# Mutating a minibinder against a Bacillota ATP-binding protein

The target was an ATP-binding protein from Bacillota, or possibly one domain of it: MMICEVDDFRALKAALERMCAALERDAVPENAVFDCKLVASELLSNALRYGGGHAAFAAEKQGGEVVIRVRCANNFRPPDRVECSAVDAECGRGLFLVDALSASRTYSEEDGICVIVRIF

The starting design was a minibinder of 90 residues: MTVEEQFEKALAELLWEFEHLKKTHKIADWKFKRIVKAIISGKTSDEDLEFQVDVYEELVKRNPVLSKQLPEQLRKVADLAIEVRRERRQ

Here is the predicted structure of the unmutated complex.
Amino acid sequence: MMICEVDDFRALKAALERMCAALERDAVPENAVFDCKLVASELLSNALRYGGGHAAFAAEKQGGEVVIRVRCANNFRPPDRVECSAVDAECGRGLFLVDALSASRTYSEEDGICVIVRIF
Amino acid sequence: MTVEEQFEKALAELLWEFEHLKKTHKIADWKFKRIVKAIISGKTSDEDLEFQVDVYEELVKRNPVLSKQLPEQLRKVADLAIEVRRERRQ
């Protein structure tokens, strides 16, 4: 399991590298590690841009899935579903990519955003 | 040619290339458009922009049906945008 705090872009890059290394050590397939990287990068970028400039970040392999958690400083509640068919690239603040790559996305005030990425 | 003129030319070439490619990967196309919008708006930090281009390049690399020329052109435009920003801060 990997846990850290992210409060600037340099910390964001370091956190993603740590997550990828941890997942690789846990024998997560390369394609799933990359999907996790894409998902986490969008969630953490949102936290820095819109979530108060700080995030608690965790990632862990749990059986056939990777569980990614991001909790923002300001408890911003994300939209439940995002469709970006209408061309606006800022629609959903990057959640289109997250929803496209994940098996599920949930939210709670205590844990923030929780995303499940399947290992295949 | 000034850095600003180089940027404008490179951006025009990039957009022309994107418009004339068949769009076969919805996530990659969405990511490309998001990065271009960030470049034009100027609201994304240099480090965030560089990272977003890195992510796009990796996405294209892992999907061999995608154009390999487009990430190179995007990197060029992003680098020029950063240089223009540095000149304007002087």

The site lay mostly on the target's helices. It included the nonpolar F9, L12, L16, F34, L38, F96, L97, A100 and L101, the charged R10, K13, E30, K37, E42, R49 and E90, and the polar N31, S41 and S45. Target R93 and G94 contributed from a loop.

All structures and effects here were computed by comparing modelled interfaces, and none was measured. Each variant was made from the best design so far, called the template, and judged against it. The first template was the starting design, which could not be placed on the target with confidence.

## 1. K37→A + E58→H

Together, K37→A + E58→H were predicted to be deleterious. The pair removed a positive charge from the binder's second helix and a negative one from its third. Neither template nor variant had a reliable pose, so no contact explained the result, and the two effects could not be separated.

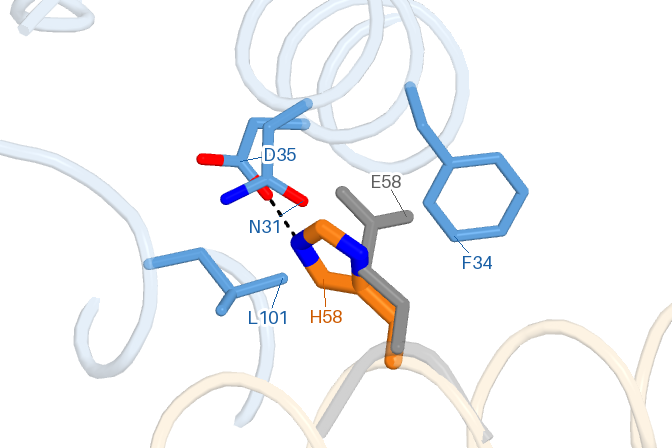
E58→H near target N31, F34, D35 and L101, with the old binder laid onto the new pose, the old side chain in gray, the new one in orange and target residues in blue. These views use one predicted model apiece and draw its polar contacts as dashes; the text goes by what most predictions agree on, which may be fewer bonds.

## 2. Q52→E

The prediction for Q52→E was deleterious. On the binder's third helix, it replaced an amide with an acid of similar shape, adding a negative charge and removing a hydrogen-bond donor. The binder's placement remained uncertain, leaving the cause unknown.

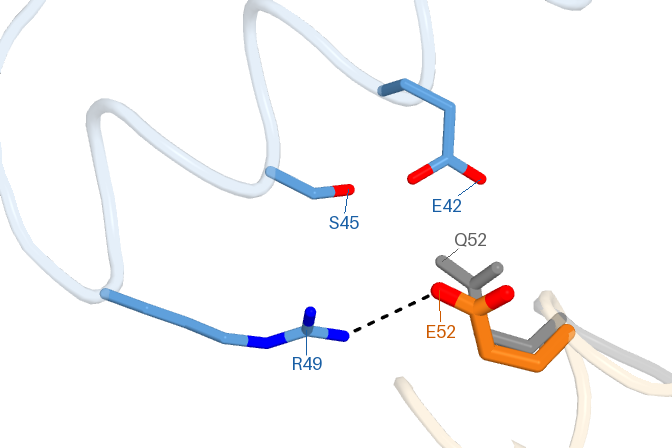
Q52→E with target E42, S45 and R49.

## 3. I27→F

I27→F was predicted to be deleterious. This second-helix position stayed hydrophobic but exchanged a branched side chain for a larger, rigid ring. Such a ring needs more room, although without a dependable pose there was no evidence of a clash.

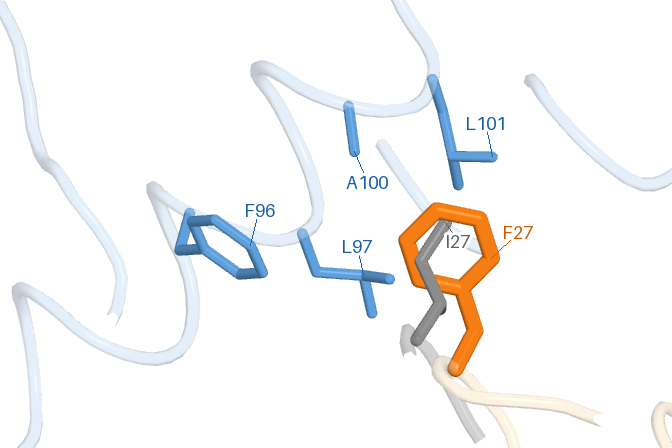
I27→F beside target F96, L97, A100 and L101.

## 4. K31→R

A deleterious effect was predicted for K31→R, also on the second helix. Arginine preserves the positive charge of lysine but carries it on a broad, flat group. The models gave no trustworthy contacts to show why that mattered.

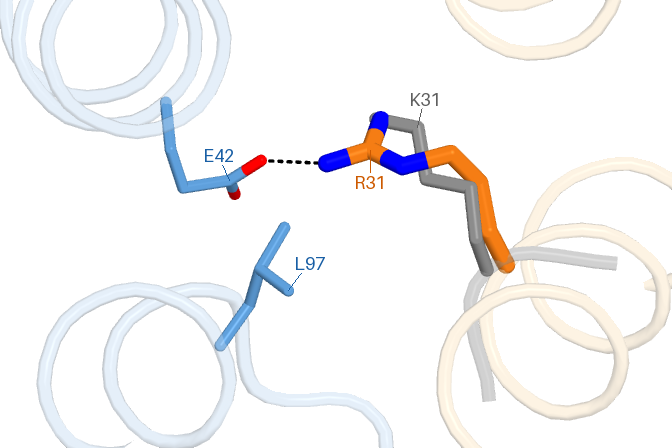
K31→R with target E42 and L97.

## 5. L59→E

Placing an acid on the third helix with L59→E was predicted to be deleterious. Glutamate is costly to bury where leucine would pack readily, which may have contributed, but neither design was docked convincingly.

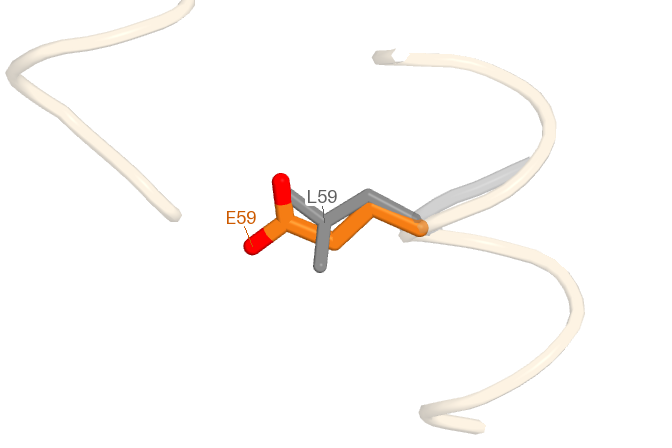
L59→E with the old binder laid onto the new pose and no target residue close enough to draw.

## 6. K37→Y + F51→Q

The combination K37→Y + F51→Q was predicted to be deleterious. The binder gained an aromatic ring on its second helix and lost one from its third. Its position was still unresolved, and neither mutation could be blamed individually.

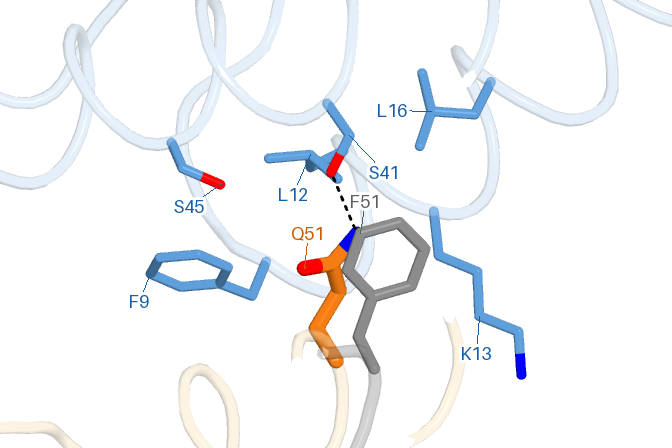
F51→Q among target F9, L12, K13, L16, S41 and S45.

## 7. F51→K

On its own, F51→K was predicted to be deleterious, so the starting design remained the template. As in the previous variant, a polar side chain replaced the phenylalanine. This hinted that the hydrophobic ring was useful, though there was no reliable pose to confirm it.

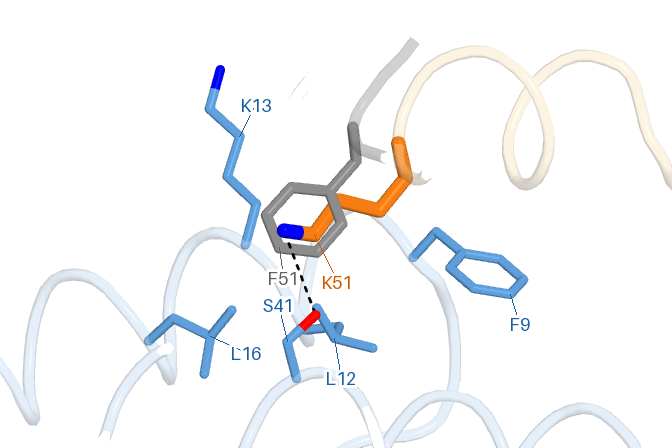
F51→K among target F9, L12, K13, L16 and S41.

## 8. K31→N

K31→N was predicted to be roughly neutral. The variant could be placed on the target, with the binder's new asparagine only grazing target E42 and L97. This short, uncharged side chain offered little to either neighbour, and the mutation was not kept.

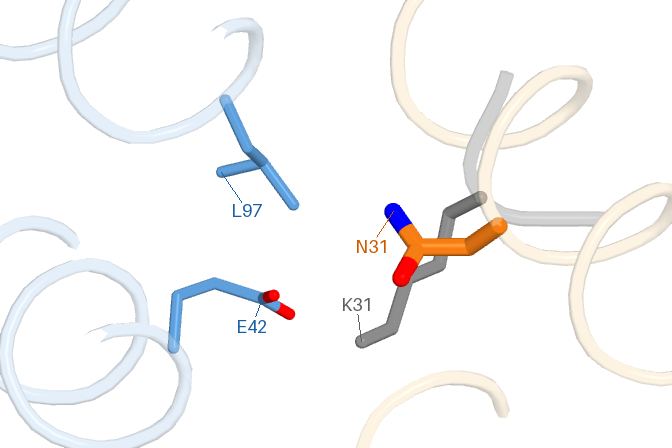
K31→N near target E42 and L97.

## 9. W30→A

W30→A was predicted to be strongly beneficial. Where the template had lacked a settled position, this variant docked with A30, on the binder's second helix, resting against target F96. Binder K31 formed a salt bridge with target E42, and binder I27 lay on the hydrophobic patch of target L97, A100 and L101.

A plausible reading is that tryptophan was too bulky to let the helix approach, whereas alanine's methyl group fitted and still made a nonpolar contact. Alanine also favors helical structure. This variant became the template.

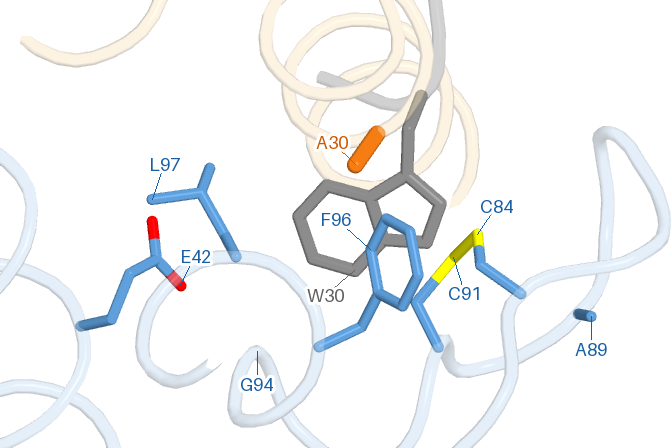
W30→A with target E42, C84, A89, C91, G94, F96 and L97.

## 10. K31→E

Reversing a charge with K31→E was predicted to be strongly deleterious. In the template, binder K31 paired with target E42 and packed against target L97. With glutamate there, the confident pose was lost.

An acid facing another acid probably turned attraction into repulsion. Charge may not be the whole story, since arginine had been unfavorable here and asparagine neutral, though both were tested before W30→A. Lysine stayed.

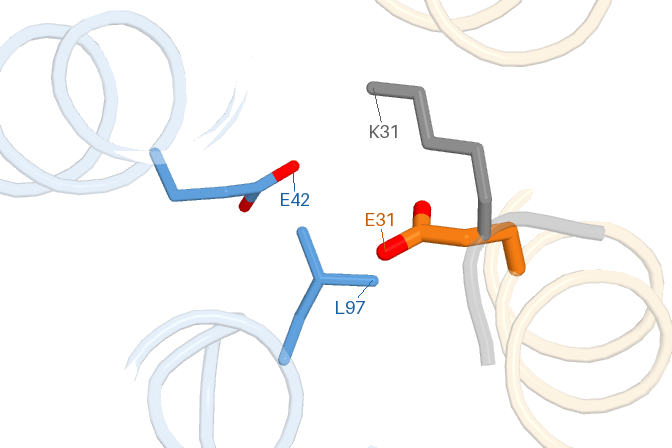
K31→E beside target E42 and L97.

## 11. I27→V + R62→D

For I27→V + R62→D, the predicted effect was strongly deleterious. In the template, binder I27 covered target L97, A100 and L101. On the third helix, binder R62 packed against target E30 and F34, formed a salt bridge with that E30 and hydrogen-bonded to target N31.

The variant no longer docked reliably. Aspartate may have been repelled by target E30, but this variant alone could not separate that from the shortening at binder position 27.

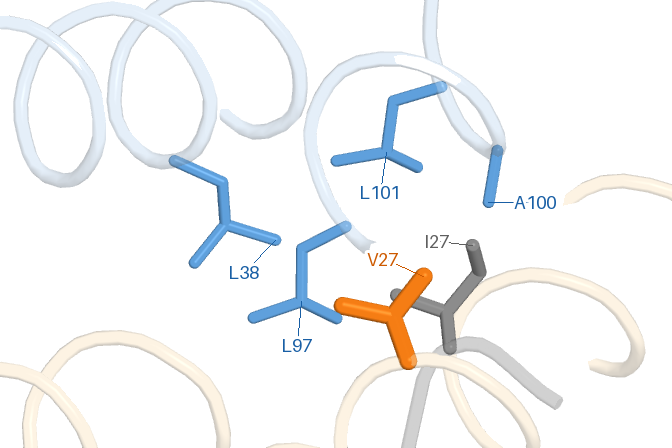
I27→V with target L38, L97, A100 and L101.

## 12. I27→V + R62→H

I27→V + R62→H was predicted to be beneficial. Binder V27 still touched target L97 and L101 but no longer reached A100. Binder H62 gave up the arginine's salt bridge while keeping the packing on target E30 and F34 and the hydrogen bond to target N31. Elsewhere, binder Q52 gained a hydrogen bond to target S45, and binder L59 came to pack on target L38.

This variant differed from the previous one only at binder position 62, so aspartate rather than histidine accounted for the gap between them. The position seemed to need no salt bridge, only a side chain that could pack and hydrogen-bond without opposing target E30. The gain over the template could not be assigned to either mutation alone, and both were carried forward.

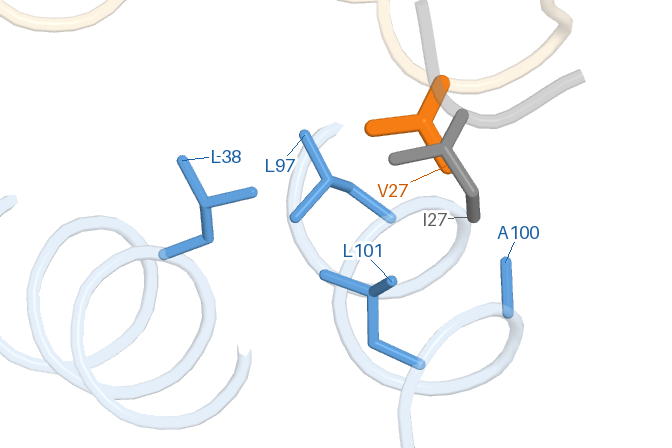
I27→V beside target L38, L97, A100 and L101.

## 13. R34→D

R34→D was predicted to be deleterious. From the second helix, binder R34 had formed a salt bridge with target E42, hydrogen-bonded to target N46 and packed on the target loop at R93 and G94, despite the nearby positive charge of target R49. Aspartate only brushed target R93.

The pose shifted, bringing binder W16 onto target F120 and binder H20 onto target D35. Meanwhile, binder V27 lost target L101, binder K31 lost target L97, and binder Q52 lost its bond to target S45. Arginine's reach and its pairing with target E42 apparently outweighed any repulsion from target R49, and it was retained.

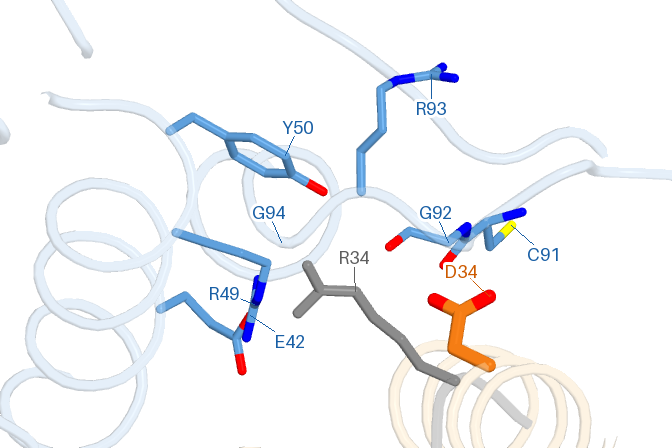
R34→D with target E42, R49, Y50, C91, G92, R93 and G94.

## 14. L59→M

A beneficial effect was predicted for L59→M. Like the leucine before it, binder M59 packed on target F34 and L38. One helical turn away, binder H62 gained a hydrogen bond to target E30.

Because its partners were unchanged, the contacts only partly explained the gain. The flexible, unbranched methionine may have fitted this nonpolar surface better and let the helix settle. A need for hydrophobic packing would also fit the earlier result with glutamate. The variant became the new template.

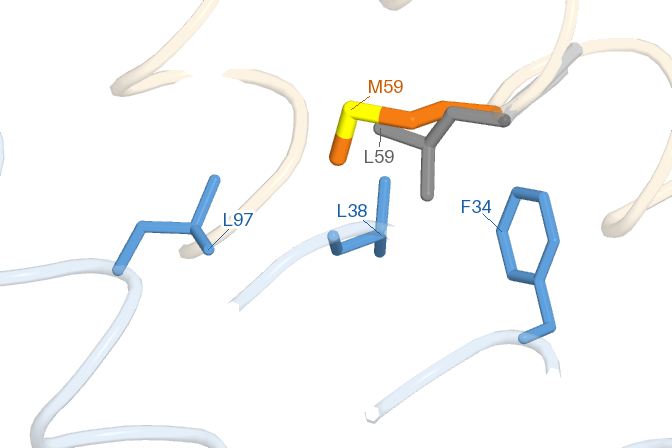
L59→M with target F34, L38 and L97.

## 15. R34→D

Tried on the template containing M59, R34→D was again predicted to be deleterious. Aspartate packed on target R93 but lost the arginine's salt bridge to target E42 and its contact with target G94. Binder H62 also lost its hydrogen bond to target E30.

Binder W16 and H20 once more reached target F120 and D35, respectively, and binder D54 formed a salt bridge with target K13, but these additions did not compensate. The same outcome on two templates strengthened the case for arginine.

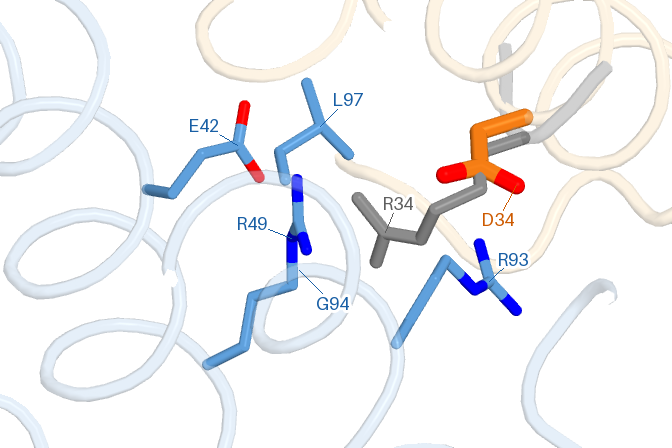
R34→D with target E42, R49, R93, G94 and L97.

## 16. V27→L

V27→L was predicted to be deleterious. In this template, binder V27 touched only target L97, whereas leucine spread across target F96, L97, A100 and L101. Binder K23 gained a hydrogen bond to the backbone of target A100, and binder D54 paired with target K13.

However, binder R34 lost contact with target G94, and binder H62 lost its hydrogen bonds to target E30 and N31. Leucine may have improved local packing at the cost of the binder's seating elsewhere. Together with the earlier phenylalanine result, this suggested a preference for a compact side chain, and valine was kept.

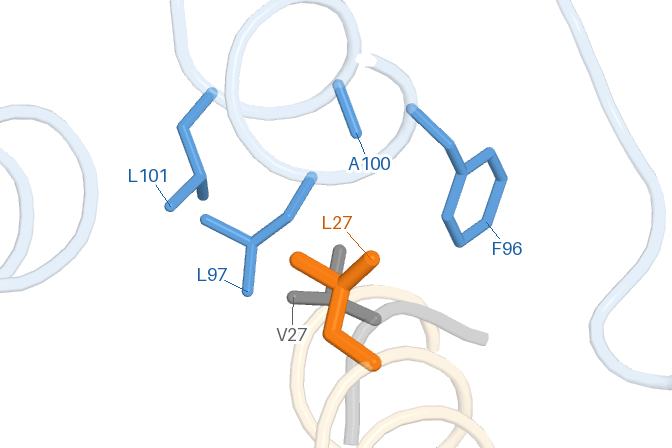
V27→L against target F96, L97, A100 and L101.

## 17. R34→Y

The predicted effect of R34→Y was strongly deleterious. Tyrosine hydrogen-bonded to target R49 and packed on target R93, but the salt bridge to target E42 and the contact with target G94 disappeared. Binder K37 now lay near the like-charged target R93, binder F51 lost target L16, and binder H62 lost its bond to target E30. Binder W16 and H20 again gained contacts with target F120 and D35.

Every replacement of binder R34 thus removed its pairing with target E42, a likely shared cause. The rigid ring may have added a poorer fit, though the contacts did not fully explain the larger penalty. The template was unchanged.

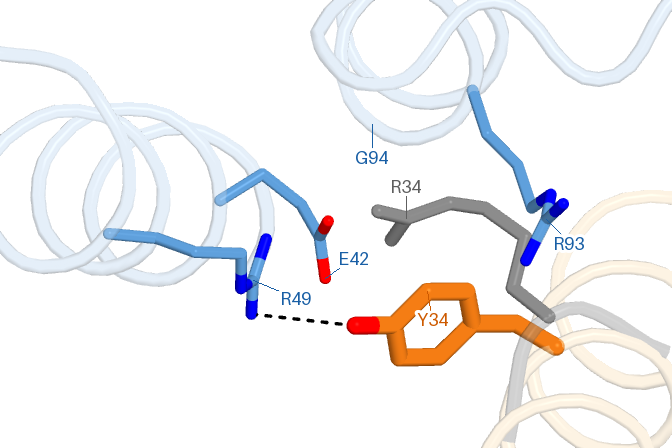
R34→Y with target E42, R49, R93 and G94.

## What this target wants from a binder

The best design was variant 14, carrying I27→V + W30→A + L59→M + R62→H: MTVEEQFEKALAELLWEFEHLKKTHKVADAKFKRIVKAIISGKTSDEDLEFQVDVYEEMVKHNPVLSKQLPEQLRKVADLAIEVRRERRQ

Its modelled interface was confident, and the mutations together were predicted to be strongly beneficial relative to the start.

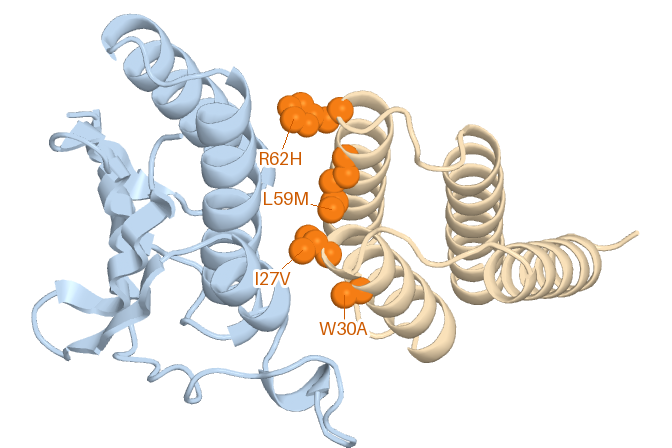
The whole final complex, with the target in pale blue, the binder in pale orange and side chains that differ from the start as orange spheres.

On the binder's second helix, the predictions favored small hydrophobic side chains, with A30 against target F96 and V27 against target L97. They also favored long, positive side chains at binder K31 and R34, both paired with target E42. Binder K37 formed a further salt bridge, with target E90.

On the third helix, the predictions favored a flexible hydrophobic residue, binder M59, on target F34 and L38. Beside it, binder H62 packed on target F34 and hydrogen-bonded to target E30 and N31. The aromatic binder F51 lay among target F9, L12, K13, L16 and S41, and the amide of binder Q52 bonded to target S45. Binder E47 and D48 packed on target F9, while binder D48 and E58 paired with target R49 and K37, respectively. Support for these last residues was weaker: binder E47 and D48 were never mutated, and binder K37, F51, Q52 and E58 only before a reliable pose existed.

The predictions argued against tryptophan at binder position 30, leucine or phenylalanine at 27, tyrosine at 34, and acids at 31, 34 and 62, which faced target glutamates. With less certainty, they also disfavored acids at binder positions 52 and 59 and a polar residue at 51. Overall, they favored side chains that let both helices sit on the target together over those that simply added local contacts.